# Reading a Binder Interface: Acids, Prolines and Alanines on a Bacterial Monooxygenase

The target is an antibiotic biosynthesis monooxygenase from Bacteria, and the binder is an 81-residue helical minibinder. The structures and the outcomes below are all computed: a structure prediction model judges each variant's interface, and nothing has been measured in a laboratory.

Target sequence: MTFWSMLTTKVDADAAASTIDVFVKRRCIEESAETIPGFRHGQLLQSTEDPGVLCVLCSWDDKASYQQWLDSPLRAAQFPDLQGINASDLVTGMFETVHDVAKP

Starting binder sequence: SDKEARKKIRKFMRYLERIARKLEELDDPKYDKYLKMVEAFYEIFKEWANSPNPISPRKIKRFKIWRDYVITEAAKKGLKD

Co-folded model of the target and the binder:
Amino acid sequence: MTFWSMLTTKVDADAAASTIDVFVKRRCIEESAETIPGFRHGQLLQSTEDPGVLCVLCSWDDKASYQQWLDSPLRAAQFPDLQGINASDLVTGMFETVHDVAKP
Amino acid sequence: SDKEARKKIRKFMRYLERIARKLEELDDPKYDKYLKMVEAFYEIFKEWANSPNPISPRKIKRFKIWRDYVITEAAKKGLKD
């Protein structure tokens, strides 16, 4: 069963573009993909209703794979490079897929 | 024990200070990212060592992982204490 992590944060709408740029240039999702064997997929999402709402949505083989990322020194090292974005987490979520439908 | 864990953390903080000083003396842009990481870990461990609450088992596990990573990276870069 696929394990999911969802990290939602809010910034000022006029700071959203620069926040996205910093996050993408830092390769935050790419670093987890490159270093955690159980990483599957990751996206940075922006709300279409409120441009200041951003979400990092990632999927993993299991909870242990996500925990390996949470314990990673590389993840901890990202925070100083992100502090200019006022990136304290607003909501953190963890999920397991309990029903999966794919379009043929 | 919590007292022993804090002692080990403070010892490693002194190691981080020495590495940071070496990197600052070298003043070589290729180490800028590593220096930022060393500085970030120092601040995190300072907060843990000075916390009024006992250091959680999860933080102790992370300390060991992060310490080993920093030491390994320093060795790869030829940065000896």

The site poses a mixed chemical problem. The target's D71 and D81 are acidic and invite positive charge, but between them lie P73, A76, A77 and P80, small apolar residues that offer shallow surface and little to hydrogen-bond. The target's R26, nearby, repels positive charge. A binder must therefore satisfy the acids and cover the apolar patch at once.

The starting binder does this with two helices. On helix 2, M37 lies against A77, A40 against P80, and F41 against P73 and A76. On helix 3, K61 and R62 form salt bridges with D71, W66 hydrogen-bonds to the backbone of D71 and covers S72, P73 and A76, and Y69 rests on P73 and L74. Each trial changes the parent sequence, the best design so far, which is replaced only when a variant is predicted to bind better.

## 1. Trial 1: W66Y

Should W66Y be made, recognition of the target is predicted to deteriorate. In the parent sequence, W66 on helix 3 combines a hydrogen bond to the backbone of D71 with broad contact over S72, P73 and A76. With Y66 the model finds no binding arrangement it trusts, so no new contacts can be read. Tyrosine's smaller aromatic surface probably covers this patch less well. The parent sequence keeps W66.

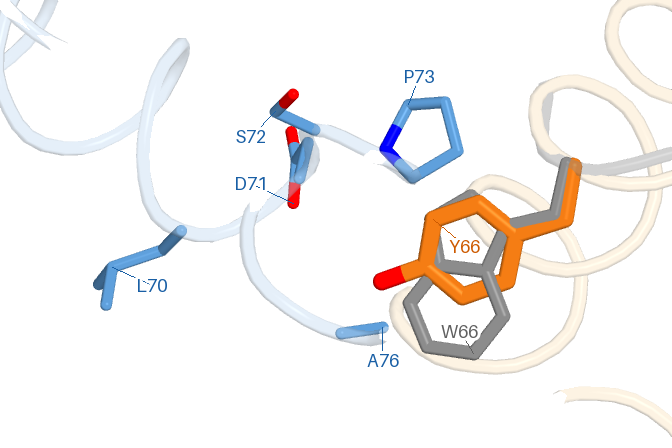
W66Y beside target residues L70, D71, S72, P73 and A76, with the old side chain in gray, the new one in orange and the target in blue. Each close-up shows one of several predicted models, with close polar atoms joined by dashes; some don't hold up in repeat predictions, and the text doesn't count them.

## 2. Trial 2: K36R

With K36R installed, the binder is predicted to prove a superior binder. K36 on helix 2 makes only marginal contact with the target's D81, whereas R36 forms a salt bridge with it. Both side chains are positively charged, but arginine's larger, flatter charged group may engage the acid more readily. Elsewhere, the binder's K33 gains a salt bridge with the target's E31. R36 enters the parent sequence.

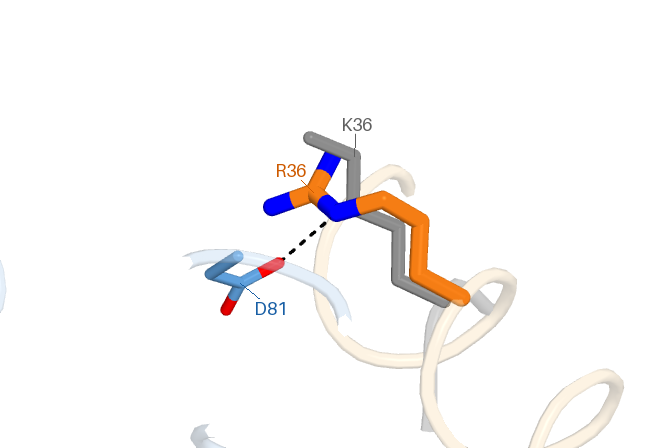
K36R and the target's D81.

## 3. Trial 3: K22R

Once K22R is made, the binder is expected to grip the target about as tightly as the parent sequence does. Residue 22 lies on helix 1 and has no lasting contact with the target as either lysine or arginine. The mutation also preserves the charge, so a neutral result is unsurprising. The parent sequence retains K22.

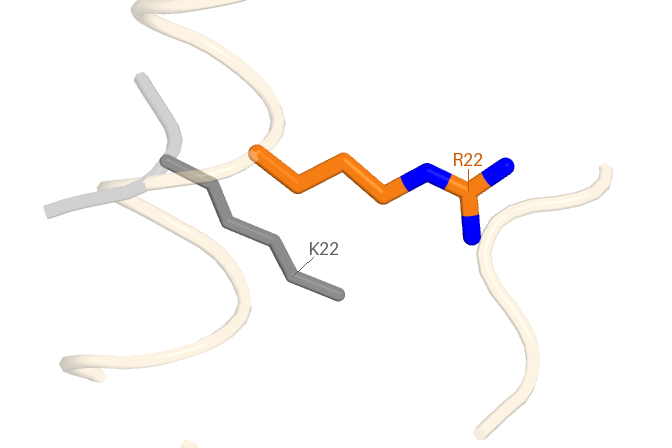
K22R on helix 1, with no target residue close enough to be drawn.

## 4. Trial 4: R36Y and Y69E

For the paired mutations R36Y and Y69E, the predicted binding call is: greatly weakened relative to the parent sequence. The first removes the arginine that pairs with D81; the second replaces an aromatic ring resting on P73 and L74 with an acid. The model settles on no reliable arrangement for the variant. Losing a positive charge near one acid and placing a negative charge on an apolar patch are both plausible causes, but the pair cannot be separated here. Both mutations are dropped.

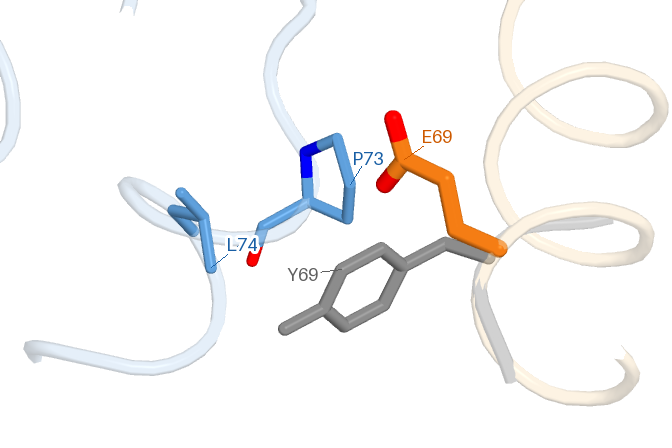
Y69E, laid onto the earlier design's pose, near the target's P73 and L74.

## 5. Trial 5: K33R

Binding is evaluated computationally for K33R, which is predicted to help binding by a large margin. On helix 2, K33 has a salt bridge with E31 but sits close to the target's like-charged R26. R33 still has R26 as a neighbor and now lies against it, while its salt bridge moves to D81. The gain may reflect arginine's ability to pair with an acid while its flat surface tolerates another arginine alongside. R33 joins R36 in the parent sequence.

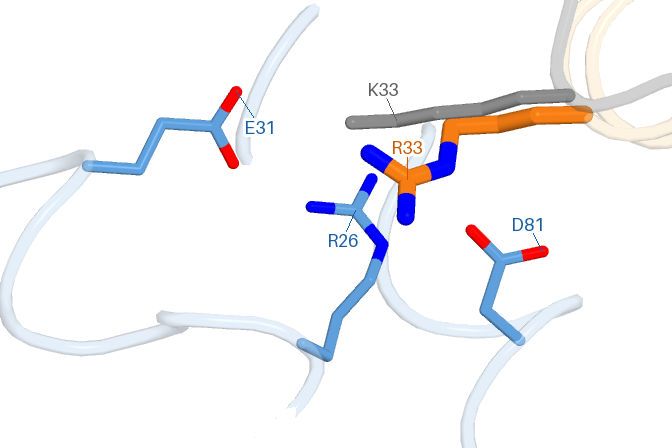
K33R among the target's R26, E31 and D81.

## 6. Trial 6: R62V

Should R62V be made, recognition of the target is predicted to deteriorate severely. R62 on helix 3 both touches D71 and forms a salt bridge with it. Valine is shorter and uncharged, so it cannot replace that pairing, and the model no longer places the binder with confidence. The likeliest reason is that an acid is left without one of its positive partners. R62 stays.

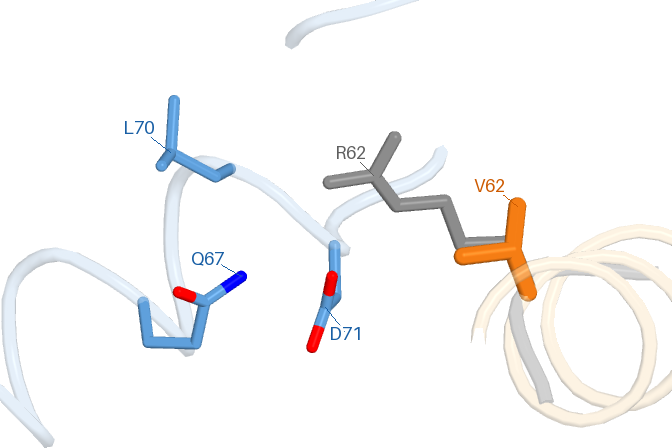
R62V, laid onto the earlier design's pose, near the target's Q67, L70 and D71.

## 7. Trial 7: E47S and I65L

With E47S and I65L installed together, the binder is predicted to prove a superior binder. Residue 47, on helix 2, has no lasting target contact before or after. Residue 65, on helix 3, does change: I65 lies against P73, while L65 lies against D71. That shift is modest and does not clearly explain the gain, nor can the two mutations be credited separately. Both enter the parent sequence.

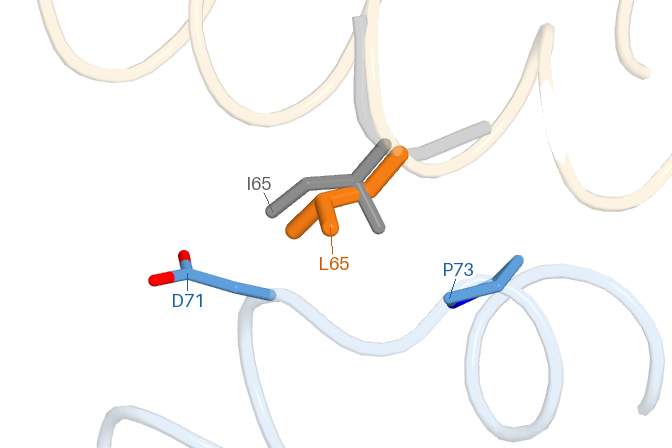
I65L and the target's D71 and P73.

## 8. Trial 8: W66Y

Once W66Y is made in this newer parent sequence, the binder is expected to grip the target more loosely than before. This time the model does place the tyrosine, and it still covers P73 and A76. What disappears is the hydrogen bond to the backbone of D71, which probably matters. Nearby, F41 gains contact with A77 while R33 loses its contact with R26. W66 is kept.

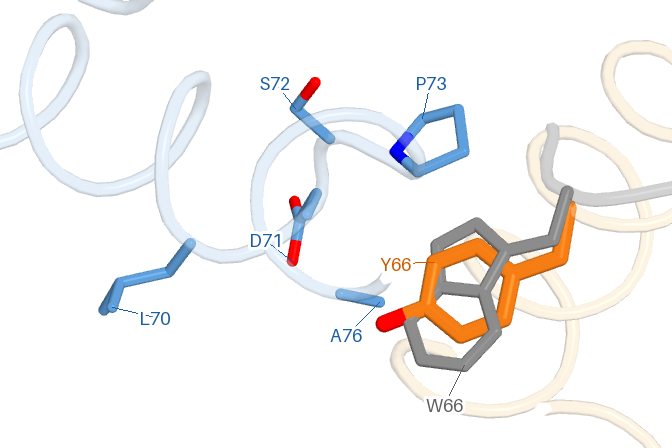
W66Y in the newer parent sequence, with target residues L70, D71, S72, P73 and A76.

## 9. Trial 9: R33Y

For the mutation R33Y, the predicted binding call is: greatly weakened relative to the parent sequence. R33 lies against R26 and D81 and forms a salt bridge with D81. Tyrosine brings an aromatic ring but no positive charge, and the model finds no dependable pose for the variant. Loss of the charge pairing with D81 is the simplest inference. R33 remains.

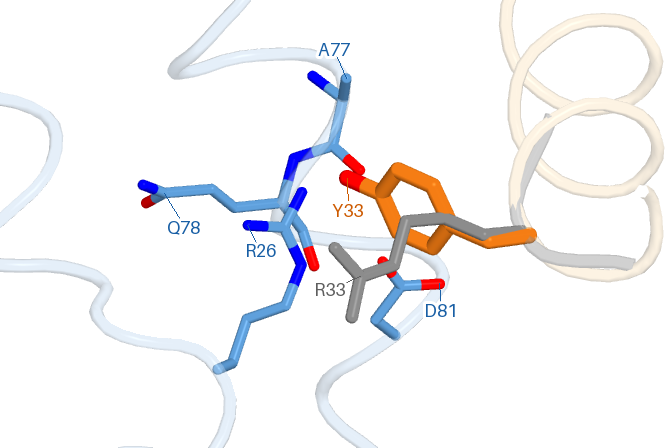
R33Y, laid onto the earlier design's pose, near the target's R26, A77, Q78 and D81.

## 10. Trial 10: A40Y

Binding is evaluated computationally for A40Y, which is predicted to help binding. A40 on helix 2 is a small side chain that meets only P80. Y40 reaches A76 and F79 as well as P80, and its neighbor F41 gains contact with A77. A large aromatic ring plausibly suits this shallow apolar surface because it covers more of it. Y40 enters the parent sequence.

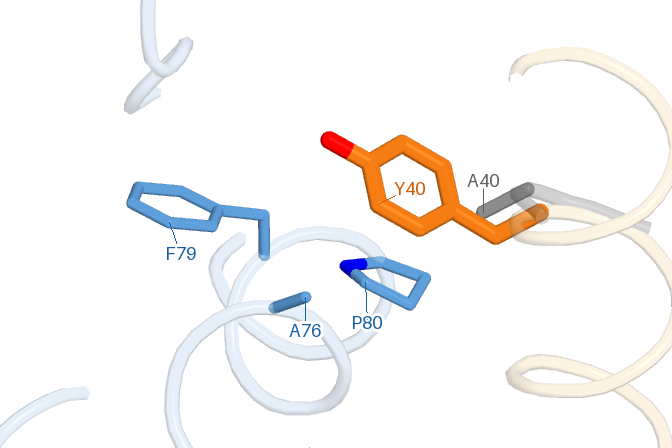
A40Y over the target's A76, F79 and P80.

## 11. Trial 11: Y40L

Should Y40L be made, recognition of the target is predicted to deteriorate severely. Leucine is apolar, yet it keeps only the contact with P80; those with A76 and F79 vanish, as does F41's contact with A77. Apolar character alone therefore seems insufficient here, and the breadth of the aromatic ring probably counts. Y40 is retained.

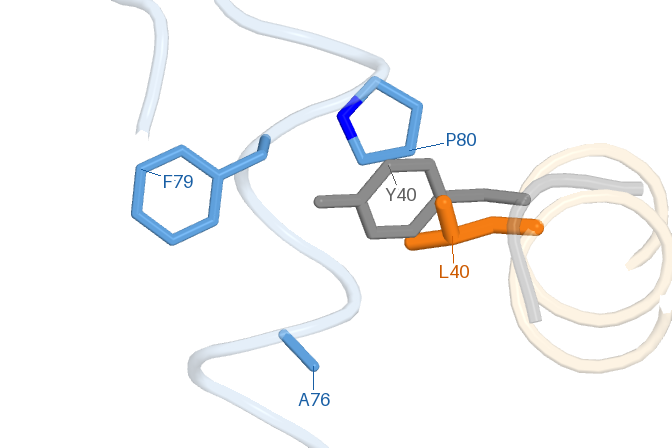
Y40L near the target's A76, F79 and P80.

## 12. Trial 12: W66Y

With W66Y installed alongside Y40, the binder is predicted to prove an inferior binder. The tyrosine again covers P73 and A76, and again lacks tryptophan's hydrogen bond to the backbone of D71. R33 also trades its contact with R26 for one with D81. The missing hydrogen bond remains the likeliest reason, and W66 stays in the parent sequence.

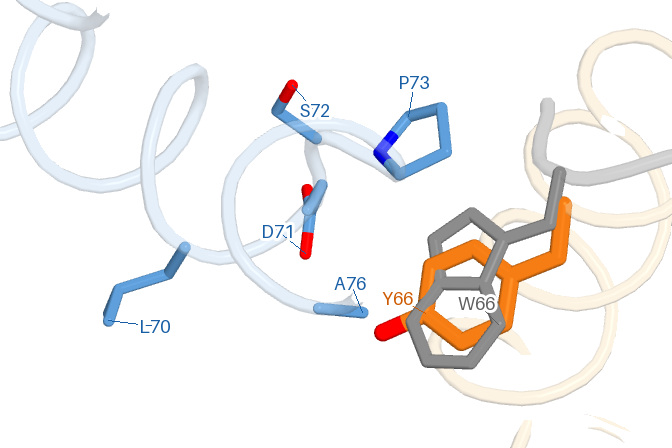
W66Y in the Y40 background, with target residues L70, D71, S72, P73 and A76.

## 13. Trial 13: R36Q

Once R36Q is made, the binder is expected to grip the target more loosely than the parent sequence does. Glutamine is polar but uncharged, so the salt bridge with D81 is gone, leaving only faint contact with P80 and D81. R33 also loses its contact with R26. The result suggests that polarity without charge does not satisfy this acid. R36 is kept.

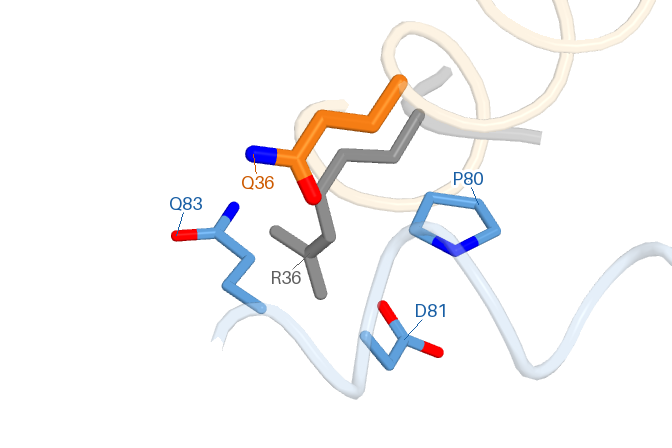
R36Q near the target's P80, D81 and Q83.

## 14. Trial 14: R62H

For the mutation R62H, the predicted binding call is: weakened relative to the parent sequence. H62 stays against D71 and hydrogen-bonds to it, but the salt bridge is lost. Histidine is smaller than arginine and often uncharged near neutral pH, which may make it a poorer partner for an acid. F41's contact with A77 and R58's with Q67 are lost too. R62 stays.

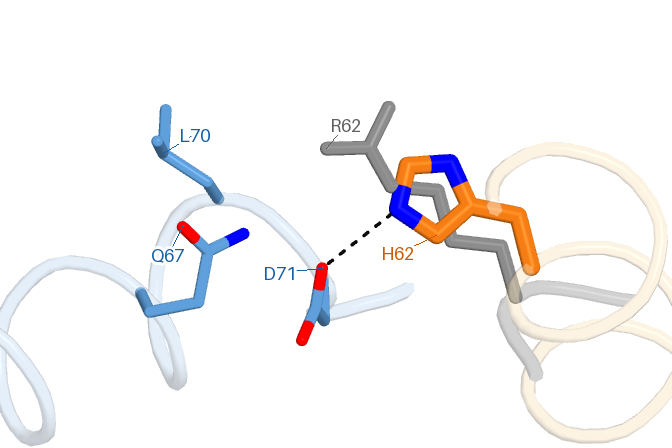
R62H beside the target's Q67, L70 and D71.

## 15. Trial 15: R33Y and K61R

Binding is evaluated computationally for R33Y with K61R, a pair predicted to hurt binding badly. Y33 hydrogen-bonds to R26 but has no salt bridge with D81. R61 keeps lysine's salt bridge with D71 and adds contact with that residue. Several contacts made by Y40, F41 and R58 also disappear. R33Y alone is strongly unfavorable in Trial 9, so lost charge at 33 is a reasonable suspect; the effect of K61R remains unresolved. Neither mutation is kept.

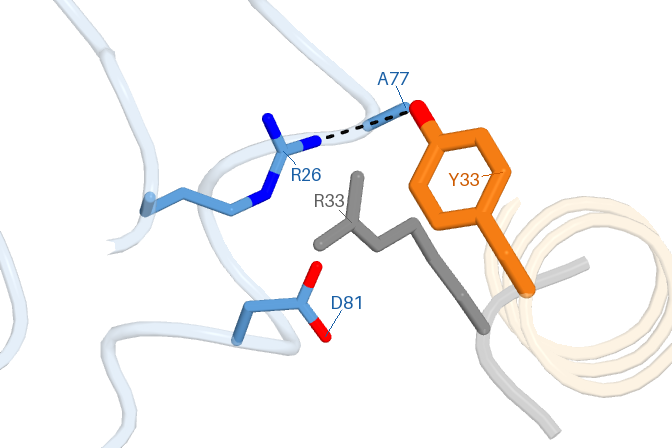
R33Y near the target's R26, A77 and D81.

## 16. Trial 16: F41M

Should F41M be made, recognition of the target is predicted to deteriorate severely. F41 on helix 2 covers P73, A76 and A77, whereas M41 retains only P73. R36 gains contact with P80, evidently without compensating. Methionine is apolar but lacks an aromatic ring, which probably explains the poorer coverage. F41 remains.

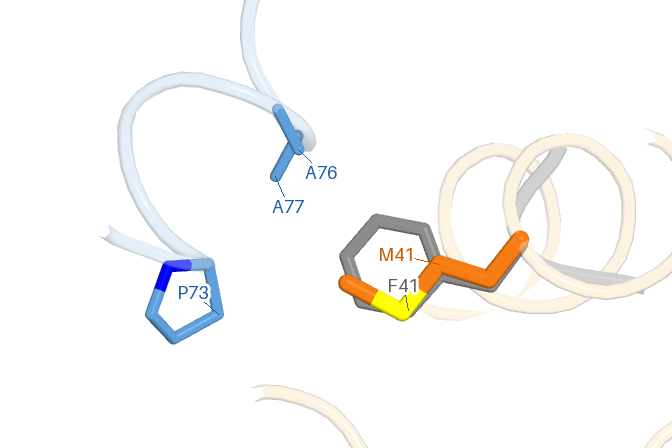
F41M near the target's P73, A76 and A77.

## 17. Trial 17: R62Q and Y69L

With R62Q and Y69L installed, the binder is predicted to prove a much inferior binder. Q62 has no lasting target contact, so its salt bridge with D71 is lost. L69 leaves P73 and L74 for A76 and A77, and the whole binder shifts. Y40 gains hydrogen bonds to the backbone of I85 and A87, but R33 loses R26 and F41 loses P73. Lost charge at 62 may contribute, though the pair and the shift prevent a clean assignment. Both mutations are rejected.

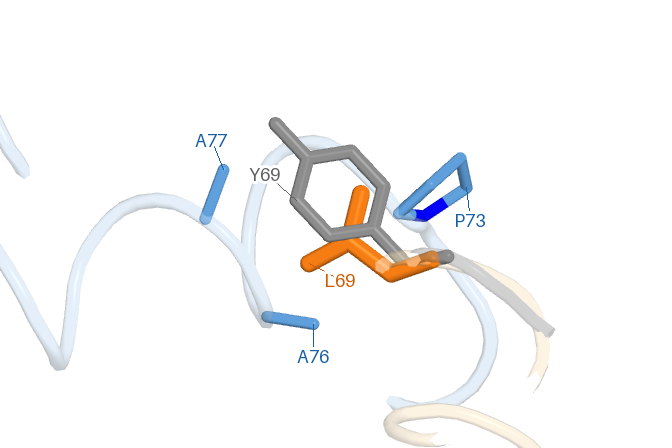
Y69L near the target's P73, A76 and A77, with the old binder laid onto the new pose.

## 18. Trial 18: L65N

Once L65N is made, the binder is expected to grip the target more loosely than the parent sequence does. L65 lies against D71, while N65 makes only marginal contact with D71 and P73. K61 also loses its salt bridge with D71. Asparagine is shorter and more polar, and may support this part of the interface less well. L65 is kept.

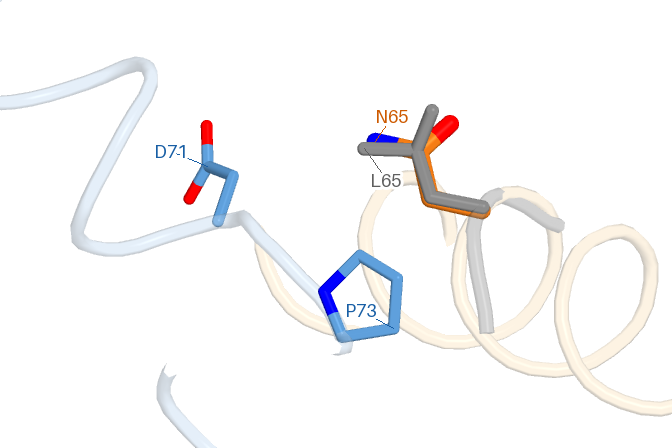
L65N near the target's D71 and P73.

## 19. Trial 19: Y40N

For the mutation Y40N, the predicted binding call is: weakened relative to the parent sequence. N40 touches P80 but not A76 or F79, and F41 loses A77. Asparagine is small and polar, so it probably covers this apolar surface poorly. Y40 stays.

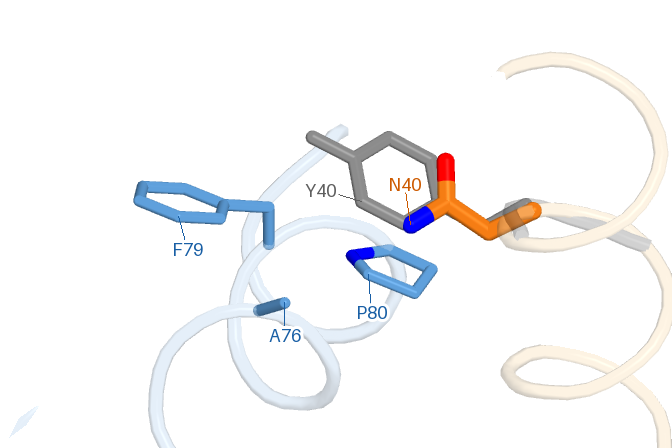
Y40N near the target's A76, F79 and P80.

## The final design and its lessons

The best design carries K33R, K36R, A40Y, E47S and I65L, and is predicted to bind far better than the starting binder.

Final binder sequence: SDKEARKKIRKFMRYLERIARKLEELDDPKYDRYLRMVEYFYEIFKSWANSPNPISPRKIKRFKLWRDYVITEAAKKGLKD

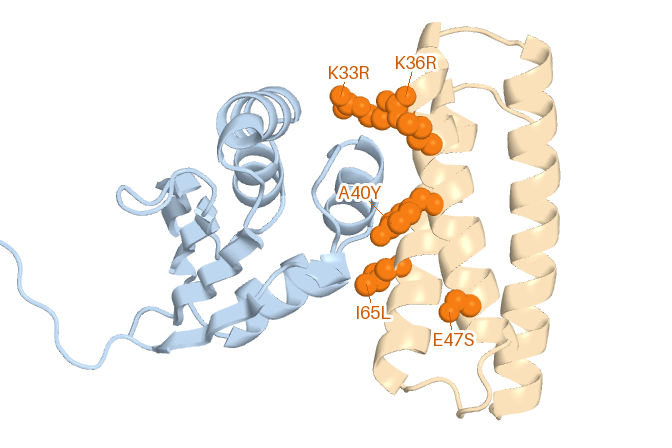
The whole final complex, with the target in pale blue, the binder in pale orange and the side chains changed from the start as orange spheres.

The predictions favor arginine wherever the binder faces the target's acids. At 33 and 36, arginine outperforms lysine and pairs with D81; uncharged replacements fare worse, though R36Y is tried only in a pair. At 62, arginine serves D71 better than valine or histidine, and glutamine fails only in company with Y69L. K61 also pairs with D71, but its replacement is never isolated.

Over the prolines and alanines, the predictions favor broad aromatic side chains. Position 40 wants tyrosine rather than alanine, leucine or asparagine, and position 41 favors phenylalanine over methionine. Position 66 wants tryptophan, which joins apolar coverage to a hydrogen bond with the backbone of D71; tyrosine is worse in all three backgrounds. Y69 appears useful, but its replacements are tested only in pairs. At 65, leucine is preferred to asparagine, while its advantage over isoleucine is entangled with E47S.

What to avoid, then, is removing positive charge opposite D71 or D81, or shrinking the aromatic cover between them. A swap away from the interface, such as K22R, is expected to change little.